# Reshaping a nanobody against a PqqD family protein

The target is a PqqD family protein from Methylibium sp. Its binding site is largely helical, with a hydrophobic patch beside an acidic stretch.

Target sequence: MSITIRRDDSLMVREVDGELVVLDTSSNLVHQFNRTAALIWRLCAAASPPEAMADALVEAFDVERQTALRDVAETMAKLRSLNLLADAS

Starting nanobody (VHH): QVQLVESGGGLVQAGGSLRLSCAASGSIDDIILTGWYRQAPGKQRELVAAIFSRGRIFYADSVKGRFTLSRDNAKNTVYLQMNSLKPEDTAVYYCNVLTKRDYWGQGTQVTVSS

Folding the sequences together gives this model.
Amino acid sequence: MSITIRRDDSLMVREVDGELVVLDTSSNLVHQFNRTAALIWRLCAAASPPEAMADALVEAFDVERQTALRDVAETMAKLRSLNLLADAS
Amino acid sequence: QVQLVESGGGLVQAGGSLRLSCAASGSIDDIILTGWYRQAPGKQRELVAAIFSRGRIFYADSVKGRFTLSRDNAKNTVYLQMNSLKPEDTAVYYCNVLTKRDYWGQGTQVTVSS
Repeated sequence: MSITIRRDDSLMVREVDGELVVLDTSSNLVHQFNRTAALIWRLCAAASPPEAMADALVEAFDVERQTALRDVAETMAKLRSLNLLADAS
Repeated sequence: QVQLVESGGGLVQAGGSLRLSCAASGSIDDIILTGWYRQAPGKQRELVAAIFSRGRIFYADSVKGRFTLSRDNAKNTVYLQMNSLKPEDTAVYYCNVLTKRDYWGQGTQVTVSS
């Protein structure tokens, strides 16, 4: 199963100091993602699986892999709740 | 301008081996990962293997123990050694360098016959 960032013209994404600001013009909401969530976003946009996202967090932030997996799951749930993901299934 | 040049694909019998290469034609800064994706007909593109900036390597479960990713920094090249190939490995394989902006190769076909 592959999940990615929604790929319509309604999302405007800007990176500032490793964080992301996302304007969703379809909902008129602005979202801010810290460095951890921003990294997850970039791998998600490339259609990377959650296990690879966790590995990226381990390497970038020196966290334990179990903690990284939990952070990925929480962030992906948040992205889905904000309607920022595209379902592959 | 940076270009990714892929090589090494082709037709091979099940159980055989291929080695894919991806060479970058220029300098890429702030790399998050370098790796290989694949896309079979009618399926979604999936990450096969990736090496992160500090050397950690990810493999998809479907290829663990059969595929090996390596990097030659002197040649600015990554390699995917694919052993014990199965018909299910048939796909177009794409080299990817993930940064703030993504770089993708044109794709190389790997076909594994039974």

All structures and outcomes here are computed, by a model that rates predicted interfaces, rather than measured. Each design changes the template, the best binder so far. Numbering runs sequentially along each chain, without an antibody scheme.

## L33I and F52Y

What do L33I in CDR1 and F52Y in CDR2 do? The design ranks far lower. Binder Leu33 grazes target Leu43, while binder Phe52 rests on target Asp55, Ala56 and Glu59. With a shifted branch and an added hydroxyl, the nanobody cannot be reliably placed, so contacts offer no explanation.

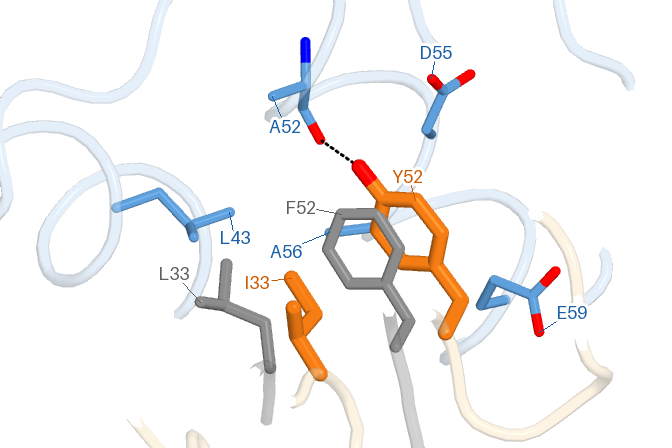
F52Y and L33I near target Leu43, Asp55 and Glu59, with old side chains gray, new ones orange and target residues blue. Only one of the repeated predictions is pictured each time, with dashes for its possible hydrogen bonds; some don't hold up in repeat predictions, and the text doesn't count them.

## I32L, L98W and D102T

How about I32L in CDR1, with L98W and D102T in CDR3? This is far inferior by the score. The binder's Ile32 and Leu98 meet the target's Leu39 and Leu43, and binder Asp102 skims target Ala46. Tryptophan may crowd the hydrophobic patch, but the new arrangement is uncertain.

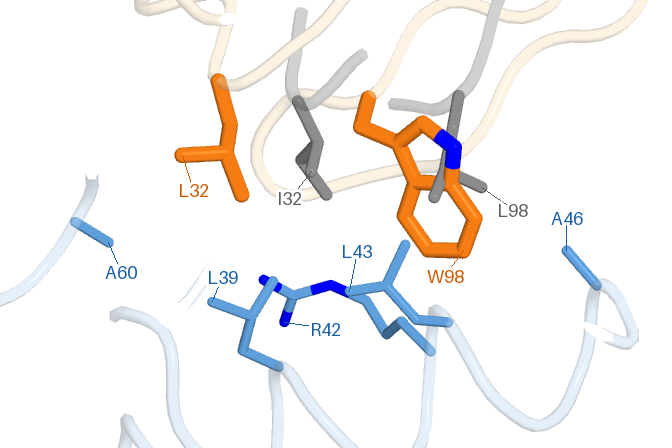
L98W and I32L beside target Leu39, Arg42 and Leu43.

## L33G, F52A and L98I

What follows from L33G, F52A and L98I? A far lower rank, with no dependable placement. Glycine and alanine strip away side chains facing target Leu43 and Ala56, plausibly leaving gaps.

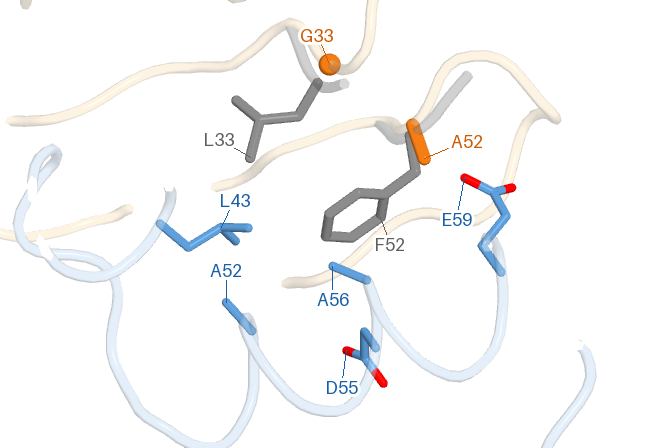
F52A and L33G, overlaid on the template's pose, near target Leu43 and Ala56.

## S53I, R56H and F58Q

How does CDR2 take S53I, R56H and F58Q? The design ranks far lower, its position unresolved. Binder Arg56 forms a salt bridge with target Asp55, which mostly neutral histidine is unlikely to keep. Glutamine also replaces a ring lying against target Pro49, Glu51 and Ala52.

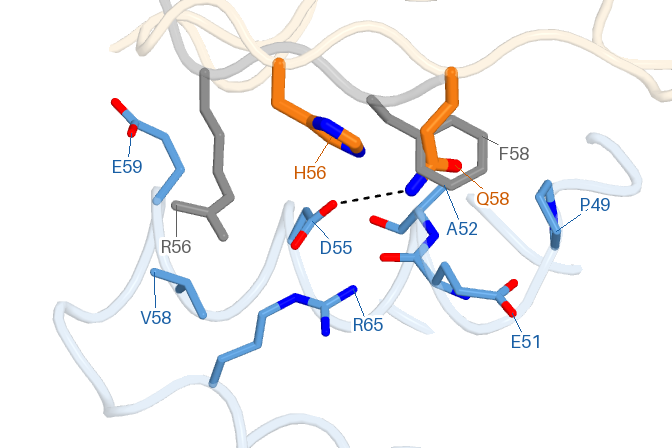
F58Q and R56H with target Pro49, Ala52 and Asp55.

## F52Y and F58V

And F52Y paired with F58V? By the score it is far inferior, and no trustworthy complex emerges. Valine may be too short to cover target Pro49, though the two changes cannot be separated.

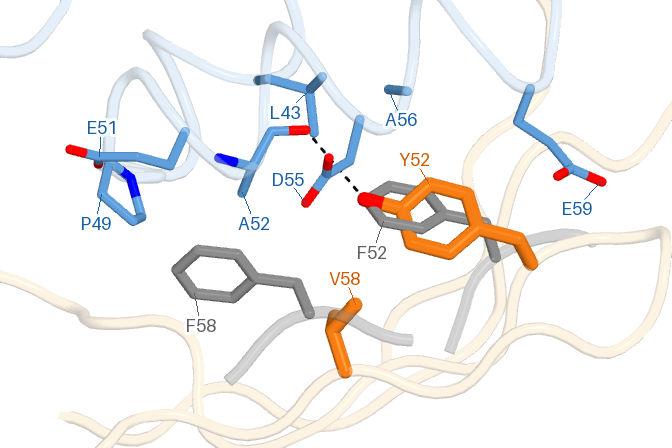
F52Y and F58V near target Pro49, Asp55 and Ala56.

## R56Y, F58Y and K100Y

Where do the tyrosines of R56Y, F58Y and K100Y lead? To a far lower rank and an uncertain fit. Two positive binder residues disappear: Arg56 beside target Asp55, and Lys100 beside target Glu15. Losing the salt bridge to Asp55 is one possible cause.

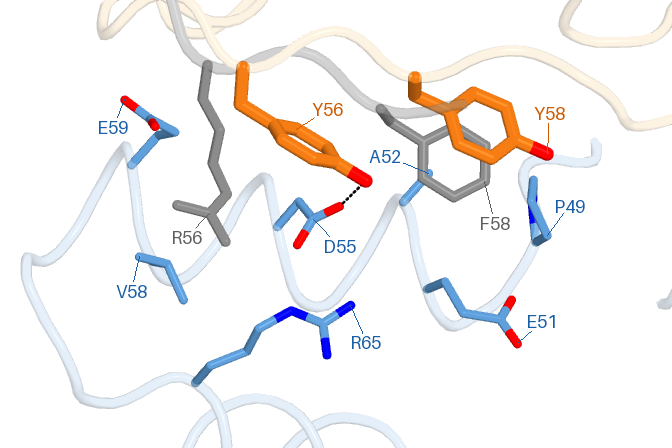
R56Y and F58Y beside target Pro49, Asp55 and Arg65.

## L98H and D102R

What if CDR3 takes L98H and D102R? The design ranks lower. Binder His98 touches target Arg42 and Leu43, binder Arg102 meets target Ala46, and binder Arg54 gains a salt bridge to target Glu59. However, the binder's Ser53 and Lys100 lose their backbone hydrogen bonds. Polar histidine may suit this patch less well than leucine.

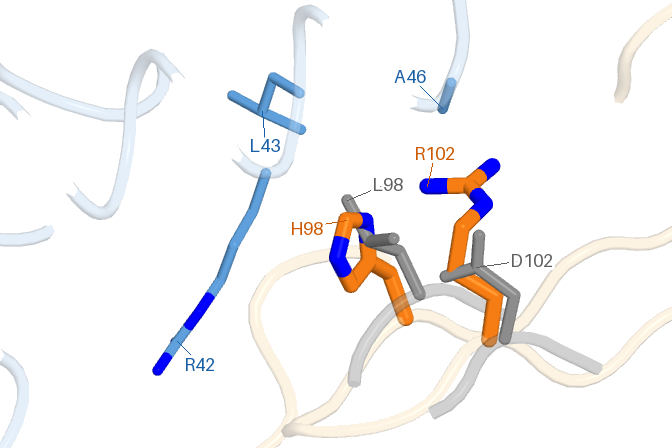
L98H and D102R with target Arg42, Leu43 and Ala46.

## R54H and G55M

How do R54H and G55M fare in CDR2? They are inferior by the score. Binder His54 still hydrogen-bonds to target Glu59, but binder Met55 loses glycine's backbone bond to that residue and finds no lasting partner. The loop may need glycine's flexibility.

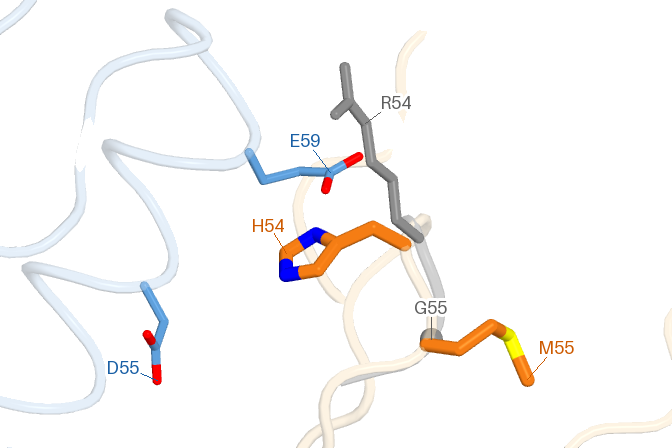
R54H and G55M near target Asp55 and Glu59, with the template overlaid on the new pose.

## S53R and R56V

What happens when S53R and R56V move an arginine along CDR2? The design ranks far lower and cannot be placed with confidence. Net charge is unchanged, but valine cannot form the salt bridge to target Asp55, suggesting that where the charge sits matters.

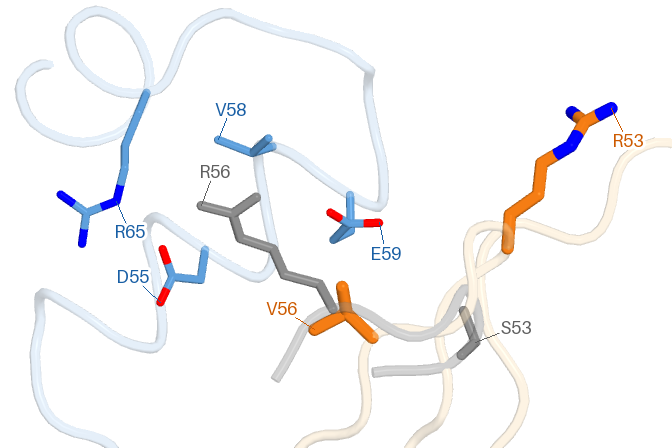
R56V and S53R beside target Asp55, Val58 and Glu59.

## S53R and K100F

And S53R with K100F? This design ranks higher and becomes the template. Binder Arg53 keeps serine's backbone hydrogen bond to target Glu59, adding a salt bridge and a bond to that residue's backbone. Binder Phe100 leaves target Glu15 for target Gly18, Arg35 and Phe61, while keeping its backbone bond to target Arg42.

A positive charge suits the acidic stretch, and an aromatic ring suits a phenylalanine neighbor, so either change could contribute. Binder Arg56 also stays in place this time.

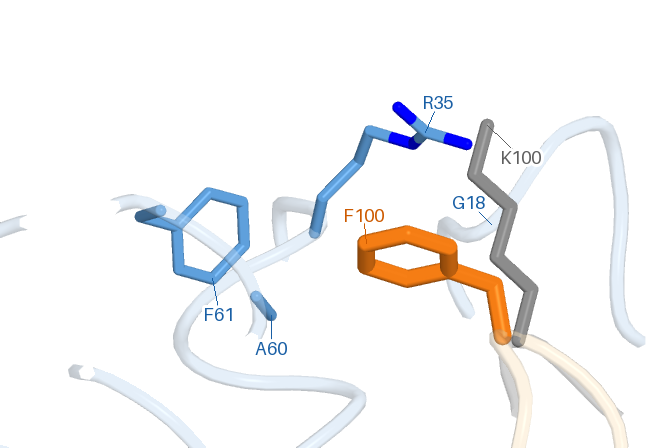
K100F near target Gly18, Arg35 and Phe61, with the previous template overlaid on the new pose.

## I32K, R53K and R54S

What comes of I32K, R53K and R54S? A far lower rank, without a reliable structure. Binder Ile32 nestles against target Leu39, Ala56, Glu59 and Ala60, a mostly nonpolar setting where lysine may be costly to bury. Serine also forfeits binder Arg54's salt bridges to target Glu59 and Asp62.

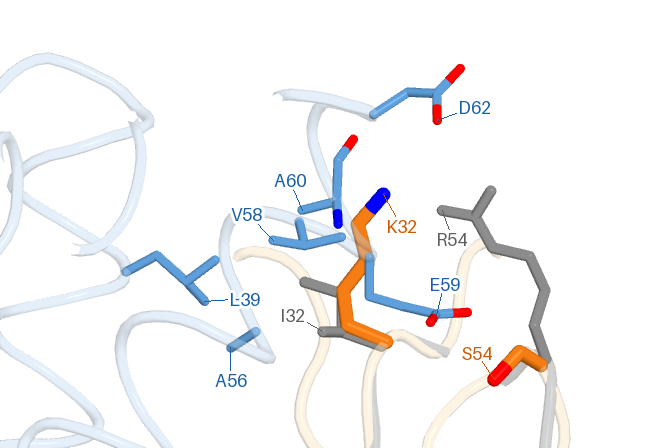
I32K and R54S, overlaid on the template's pose, near target Leu39, Glu59 and Asp62.

## I32P, F52L and F58S

How do I32P, F52L and F58S compare? They are far inferior by the score, and the placement is doubtful. The rings covering target Ala56 and Pro49 both go, and proline may distort CDR1 where it meets target Leu39.

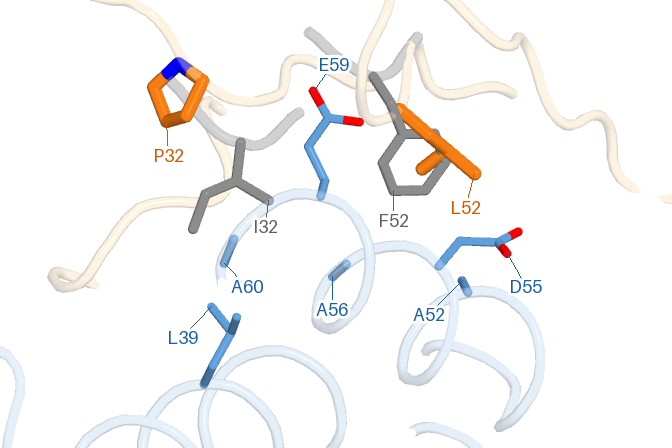
F52L and I32P, overlaid on the template's pose, beside target Leu39 and Ala56.

## F52K, R53S and F100L

What about F52K, R53S and F100L? The design ranks far lower, with no clear docking position. It surrenders arginine's bonds to target Glu59 and the ring against target Phe61. Despite acidic neighbors, lysine may also replace binder Phe52's flat surface poorly.

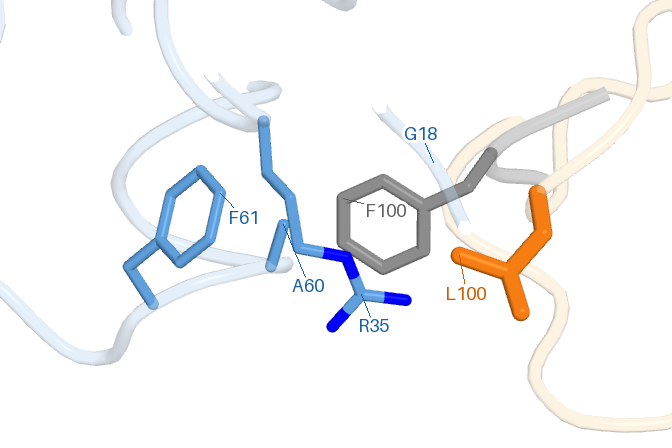
F100L, overlaid on the template's pose, with target Gly18, Arg35 and Phe61.

## L33F, F52Y and F58Y

Where do L33F, F52Y and F58Y land? They are superior by the score, and all three enter the template. Binder Phe33 settles against target Leu43, which leucine only brushes. Binder Tyr52 keeps the ring's contacts and adds a hydrogen bond to the backbone of target Ala52, while binder Tyr58 stays on target Pro49.

Both tyrosines appear in earlier designs that rank far lower, with different companions and another template. A poor combination therefore need not condemn each of its members.

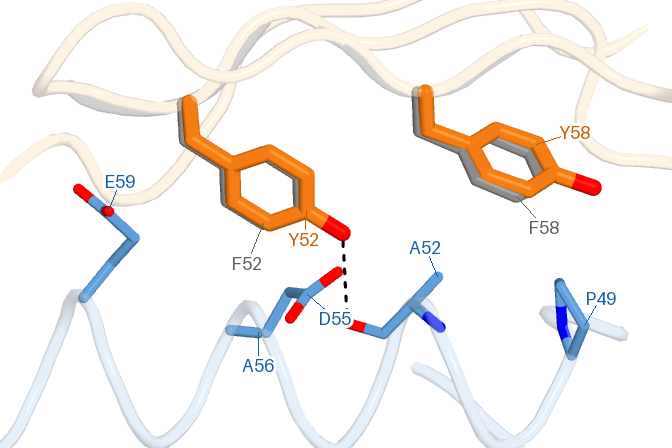
F52Y and F58Y near target Pro49, Ala52 and Asp55.

## Y52R, T99V and F100P

What is the effect of Y52R, T99V and F100P? The design ranks far lower, its geometry unsettled. Binder Thr99 hardly reaches target Leu39 and Arg42, so the likelier cost is losing the rings against target Ala56 and Phe61. Proline may also constrain CDR3.

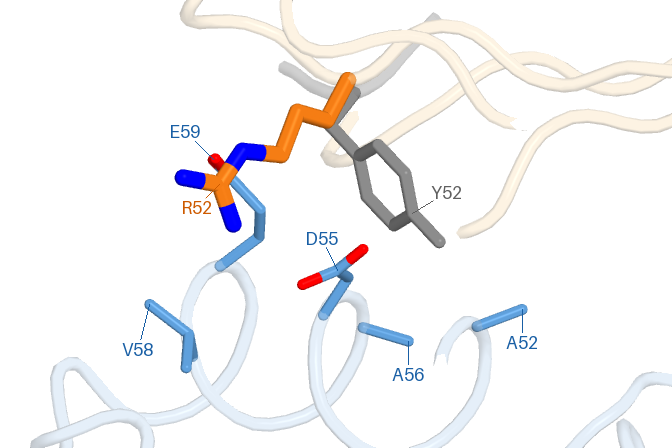
Y52R beside target Ala52, Asp55 and Glu59.

## R53L and D102E

How does the template respond to R53L and D102E? The result is inferior by the score. Binder Leu53 keeps its own backbone bond to target Glu59 but lacks arginine's bond to that residue's backbone. Binder Glu102 only grazes target Arg42, against which the template's aspartate now rests. Either loss could matter.

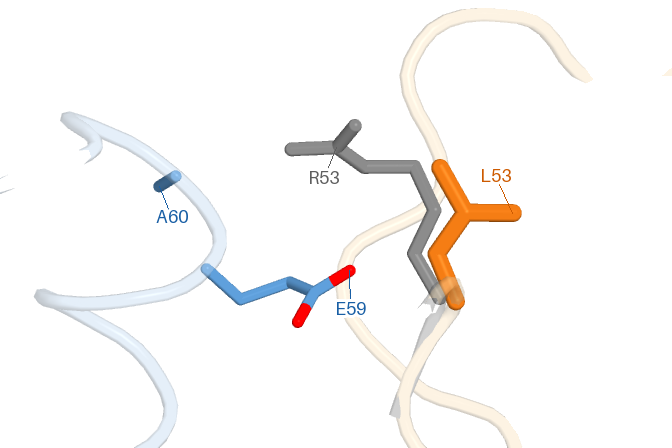
R53L with target Glu59 and Ala60.

## F33Y and R54P

What do F33Y and R54P bring? A lower rank. Binder Tyr33 still lies on target Leu43, but binder Pro54 loses the backbone bond to target Glu59 and the salt bridge to target Asp62. Neighboring binder Arg53 loses its hydrogen bonds too. Proline, which has no backbone NH to donate, is the likelier cause.

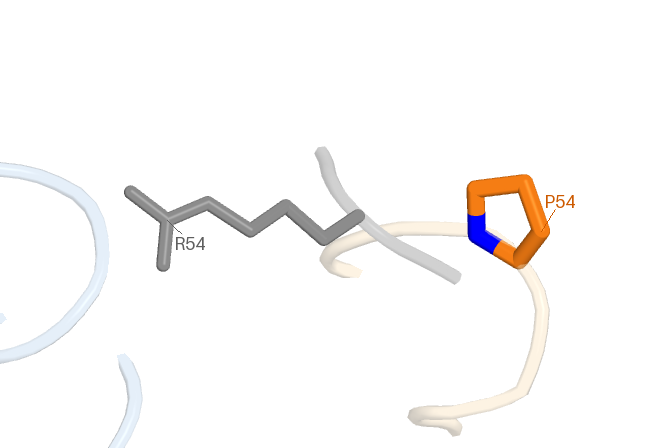
R54P, with the template overlaid on the new pose.

## R53H and L98W

And R53H with L98W? The design ranks far lower. Binder His53 loses arginine's bond to the backbone of target Glu59. Binder Trp98 keeps target Leu43 but trades target Leu39 for Arg42 and Ala46. New contacts also form elsewhere, so contacts alone do not explain the size of the drop.

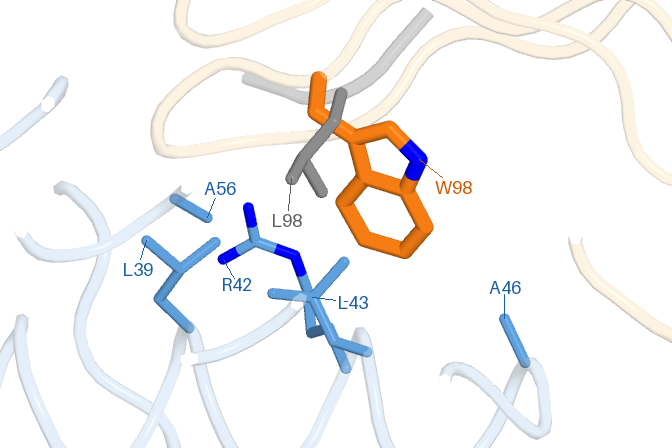
L98W near target Leu39, Arg42, Leu43 and Ala46.

## What this target wants

The best design carries L33F, F52Y, S53R, F58Y and K100F. It ranks far higher than the start, and its interface is predicted with moderate confidence.

Final sequence: QVQLVESGGGLVQAGGSLRLSCAASGSIDDIIFTGWYRQAPGKQRELVAAIYRRGRIYYADSVKGRFTLSRDNAKNTVYLQMNSLKPEDTAVYYCNVLTFRDYWGQGTQVTVSS

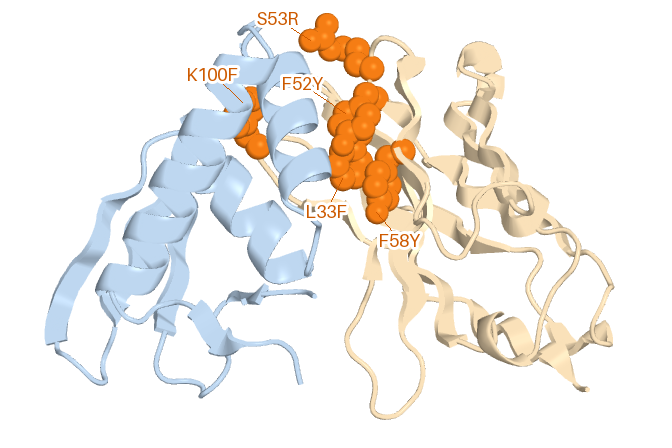
The final complex, with the target pale blue, the binder pale orange and the changed side chains as orange spheres.

The predictions favor nonpolar cover for the target's Leu39 and Leu43, supplied by binder Ile32, Phe33 and Leu98. They also favor aromatic rings at binder positions 52, 58 and 100, facing target Ala56, Pro49 and Phe61 respectively. The binder's framework adds Tyr37 and Leu47, unchanged throughout, against target Ala46 and Pro49.

Along the acidic stretch, the preference is for binder arginines at 53, 54 and 56, engaging target Glu59, Asp62 and Asp55, with glycine kept at binder position 55.

Designs rank lower when they remove those rings or arginines, put charge at binder position 32, place histidine or tryptophan at 98, or introduce proline into the contacting loops. Because every change comes in combination, these are predicted preferences of the whole interface, with no single residue's share established.